Q: The target is a HEPN domain-containing protein from Eubacteriales: MIKNNYLDIAKNDLAYLESVLASGNTFYNQLAVQCQQVAEKYLKGYLEACFLDEDVSDLLRKHNMKKIASRMNSWKPELSLDTVGLAYLTDFYYDARYPGDDFYTVTKEDFEKCQSIMYDTISKLNELPIN

The starting antibody Fv, numbered sequentially along its heavy (HC) and light (LC) chains, is: VH: QITLKESGPTLVKPTQTLTLTCTVSGFSLTDFDINWIRQPPGKALEWLGVISHKDAAAYNAAFMSRLTITKDNSKNQVVLTMNNMDPVDTATYYCARPLEANVVDAFAYWGQGTLVTVSS VL: DIQMTQSPSSLSASVGDRVTITCKASQDIDDDLAWYQQKPGKAPKLLIYDASTRATGVPDRFSGSGYGTDFTFTISSLQPEDIATYFCQQYESYPFTFGQGTKLEIK

A: All structures and effects here come from computation, not from experiment.

Q: What happens with LC D30→Q and LC D32→W together?

A: Predicted binding is essentially unchanged, so the start remains the parent. These CDR-L1 aspartates give up salt bridges to target K62 and K67, respectively. The glutamine only grazes those lysines, while the tryptophan lies against target K67 and S70, which may offset the lost attraction.

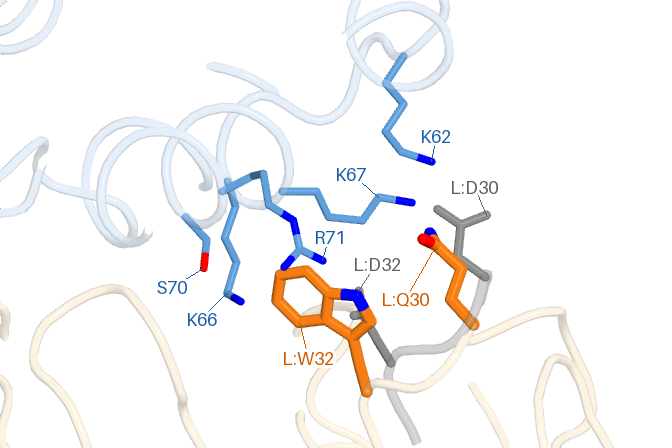
LC D30→Q and D32→W near target K62, K67 and S70, with old side chains gray, new ones orange and target residues blue. Here and below, any dashes link polar atoms that lie close in one sampled model; the text goes by what most predictions agree on, which may be fewer bonds.

Q: What about HC S52→L, in CDR-H2?

A: It ranks far lower. The serine sits against target V84, and with leucine no reliable binding arrangement emerges. The site may be too tight for a branched side chain.

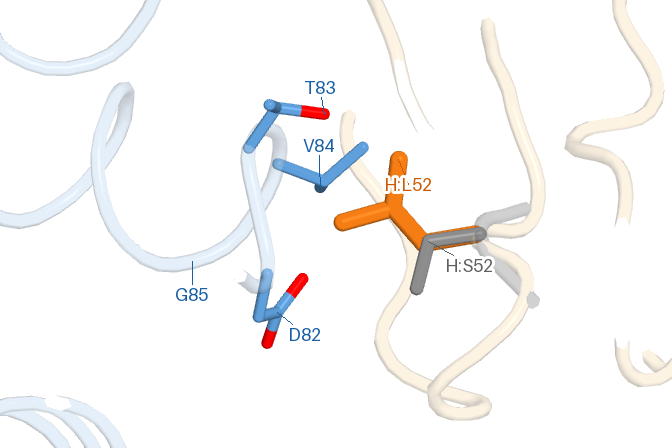
HC S52→L overlaid on the parent's pose, near target D82 and V84.

Q: And LC Y94→R, in CDR-L3?

A: This swap is expected to reduce affinity sharply. The tyrosine rests on target K66, V84 and A87, whereas the variant cannot be placed with confidence. Arginine would bring positive charge beside a lysine and a nonpolar patch, probably a poor match for both.

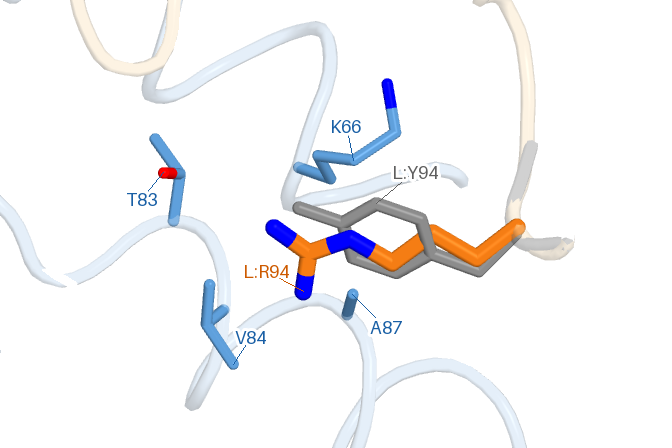
LC Y94→R overlaid on the parent's pose, near target K66, V84 and A87.

Q: How does HC S52→A fare with HC E100→D?

A: Predicted binding is greatly reduced, and the complex is uncertain. Alanine removes the hydroxyl from the serine beside target V84, while aspartate shortens a CDR-H3 residue with no lasting target contact. Either swap, or both, could be responsible.

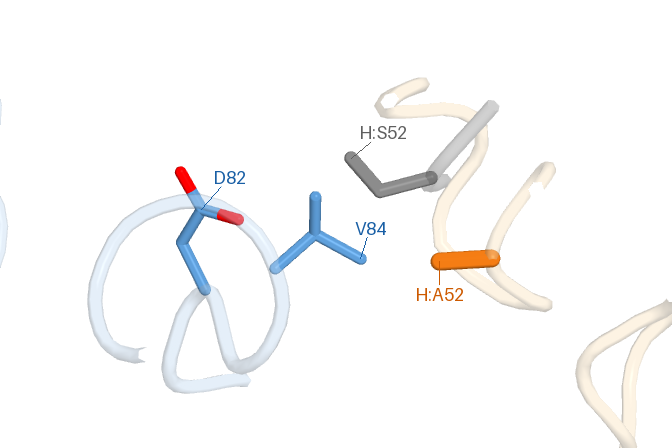
HC S52→A with target D82 and V84.

Q: What if HC N102→H, HC V103→Q and LC Y94→V are combined?

A: The variant ranks far lower and has no dependable pose. In the parent, HC N102 hydrogen-bonds through its backbone to target N73, HC V103 leans on target N73 and S74, and LC Y94 covers the patch around target V84. Both CDR3 loops change at once, so no single swap can be blamed.

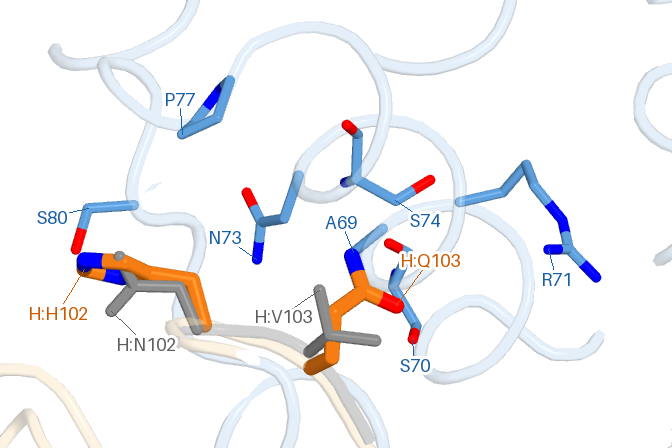
HC N102→H and V103→Q overlaid on the parent's pose, near target S70, N73 and S74.

Q: What does HC A57→I do?

A: Predicted binding is improved, and this variant becomes the parent. The CDR-H2 alanine skims target V84 and K113, and isoleucine only skims V84, so local contacts do not explain the gain. HC N102 picks up contacts with target T83, but it also does so in the CDR-L1 variant, which ranks no higher.

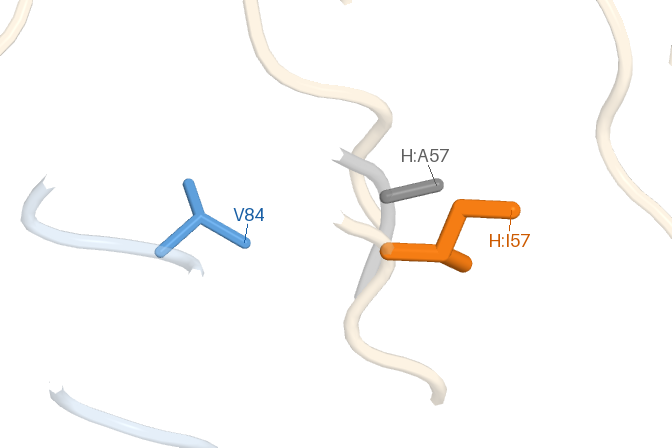
HC A57→I with target V84.

Q: And HC D55→G, in the same loop?

A: It ranks about level with the parent and is not kept. Neither residue makes steady contact with the target, which may be why the side chain is dispensable.

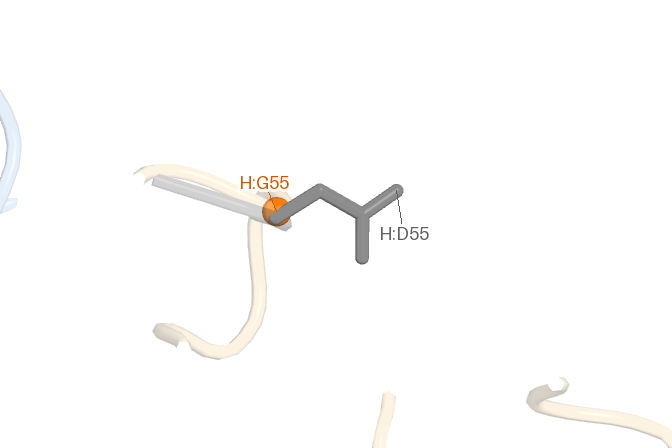
HC D55→G, with no target residue close enough to draw.

Q: How about HC S52→D?

A: A large reduction in affinity is expected. In the current parent, the serine hydrogen-bonds to target D82 as well as touching V84. Aspartate keeps the V84 contact, but the pose shifts, plausibly because the two carboxylates repel. CDR-H3 gains contacts with target K67 and R71, while HC V50, K54 and N102 lose contacts with target V84, D82 and N73, respectively.

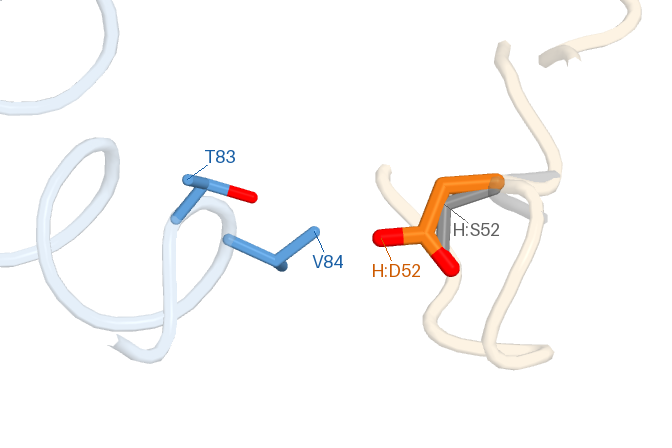
HC S52→D near target T83 and V84, with the parent overlaid on the new pose.

Q: What comes of HC K54→R?

A: Predicted binding is about the same, and the parent stays. Both side chains lie against target D82 and near the like charge of target K124. Arginine adds a salt bridge to target D120 without evident benefit, so an extra ion pair need not lift a design.

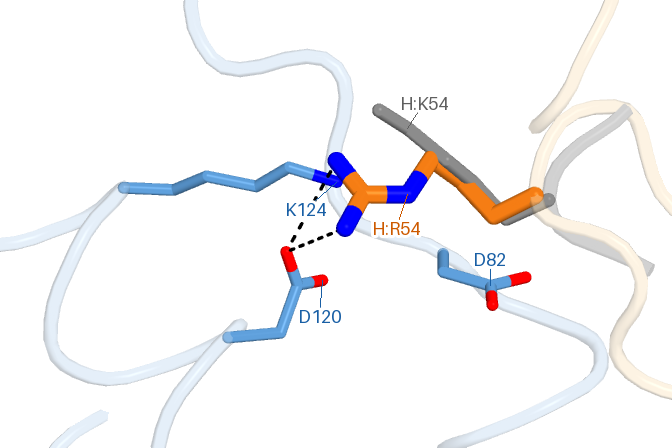
HC K54→R with target D82, D120 and K124.

Q: What about HC I57→R with HC D105→G?

A: The pair ranks far lower, with no trustworthy complex. Glycine removes a salt bridge from CDR-H3 to target K66 and may loosen the loop. Arginine replaces a light touch on target V84 and could put positive charge near target K113. Their effects cannot be separated.

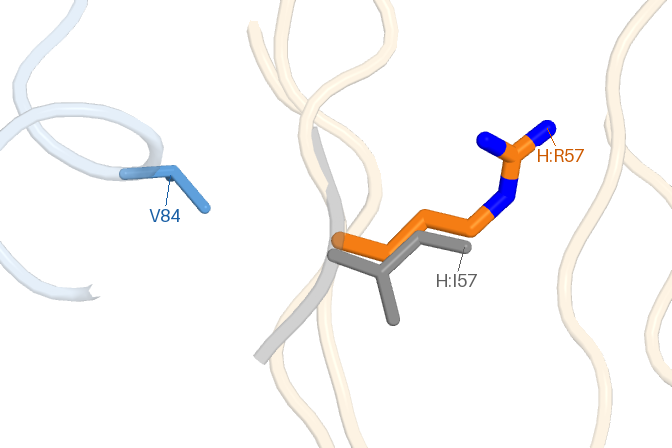
HC I57→R with target V84.

Q: And HC H53→Y, HC N102→G and LC Y94→F together?

A: Predicted binding is reduced. Where HC H53 only brushes target S80, tyrosine hydrogen-bonds to the backbone of target S80 and L81 and rests on D82. However, glycine loses the asparagine's hydrogen bonds and packing with target T83, keeping just the backbone bond to N73. Phenylalanine holds target V84 and A87 but lets go of K66. The losses appear to outweigh the gains.

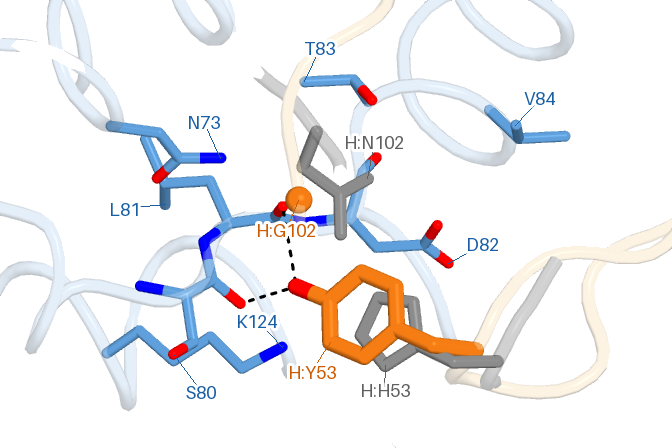
HC H53→Y and N102→G with target N73, S80, L81, D82 and T83.

Q: How do HC D33→N, HC I57→F and LC D32→S fare?

A: Together they are expected to enhance affinity, and all three pass into the new parent. Phenylalanine settles against target K113, where isoleucine only skimmed V84. HC N33, in CDR-H1, sheds a charge at the edge of target V84 and also brushes T83. LC S32 trades the salt bridge to target K67 for a hydrogen bond. Elsewhere, HC H53 gains a hydrogen bond to target S80. The credit belongs to the set.

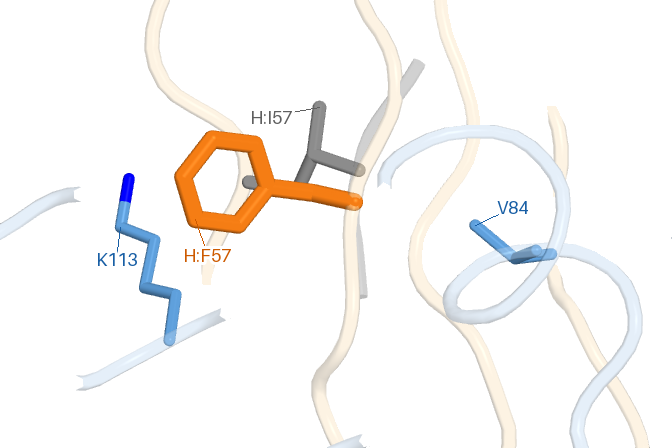
HC I57→F with target V84 and K113.

Q: What happens with HC A58→L and LC S32→D?

A: This variant ranks higher and becomes the parent. Alanine hardly reaches target V84, whereas leucine fits against both V84 and Y88, extending the nonpolar contact of CDR-H2. Aspartate restores its salt bridge to target K67, although LC E92 loses its own. HC F57 also gains a backbone hydrogen bond to target K113. Both swaps may contribute.

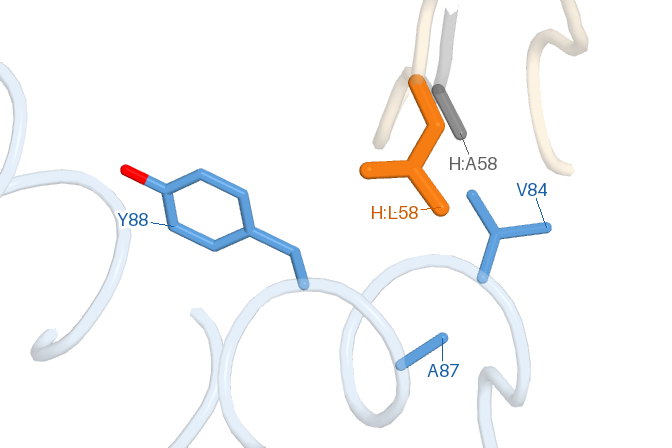
HC A58→L with target V84, A87 and Y88.

Q: And HC S52→F?

A: Predicted binding is greatly reduced, with no convincing pose. Phenylalanine cannot make the serine's hydrogen bond to target D82 and probably crowds V84, so the parent stays.

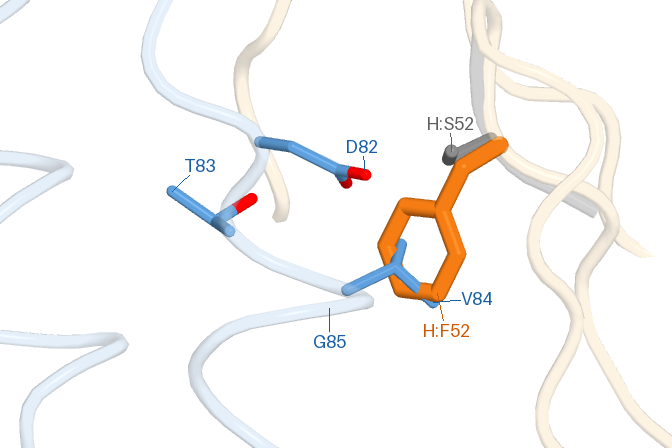
HC S52→F overlaid on the parent's pose, near target D82 and V84.

Q: Which design ranks highest overall?

A: The one differing from the start by HC D33→N, A57→F and A58→L. It ranks far higher than the start and has a confidently predicted interface: VH: QITLKESGPTLVKPTQTLTLTCTVSGFSLTDFNINWIRQPPGKALEWLGVISHKDAFLYNAAFMSRLTITKDNSKNQVVLTMNNMDPVDTATYYCARPLEANVVDAFAYWGQGTLVTVSS VL: DIQMTQSPSSLSASVGDRVTITCKASQDIDDDLAWYQQKPGKAPKLLIYDASTRATGVPDRFSGSGYGTDFTFTISSLQPEDIATYFCQQYESYPFTFGQGTKLEIK

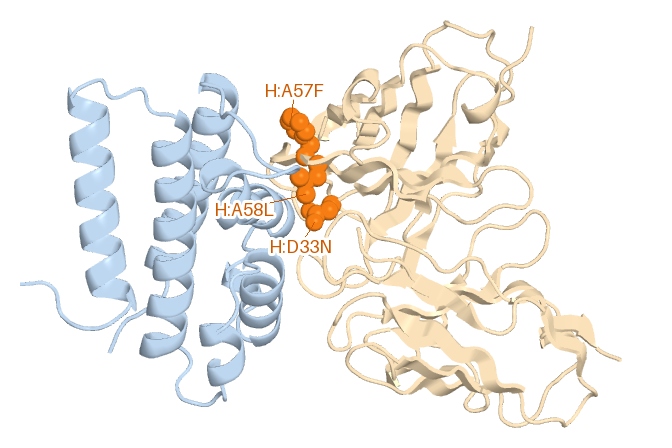
The whole final complex, with the target pale blue, the binder pale orange and side chains that differ from the start as orange spheres.

Q: What does this target want from a binder?

A: The predictions favor nonpolar cover around target V84, A87 and Y88, supplied by HC V50, A56 and L58 and the ring of LC Y94, with a large hydrophobic residue at HC 57. Beside that patch they favor compact hydrogen-bonding side chains: HC S52 for target D82, and HC N102 for target T83. Acidic residues suit the target's lysines, with HC D105 facing K66 and LC D30 and D32 facing K62 and K67, though this LC pair tolerates change.

They argue against replacing HC S52, especially with bulk or negative charge, and against arginine at LC 94. HC N102, V103 and D105 also look worth keeping, although that evidence comes only from combined swaps.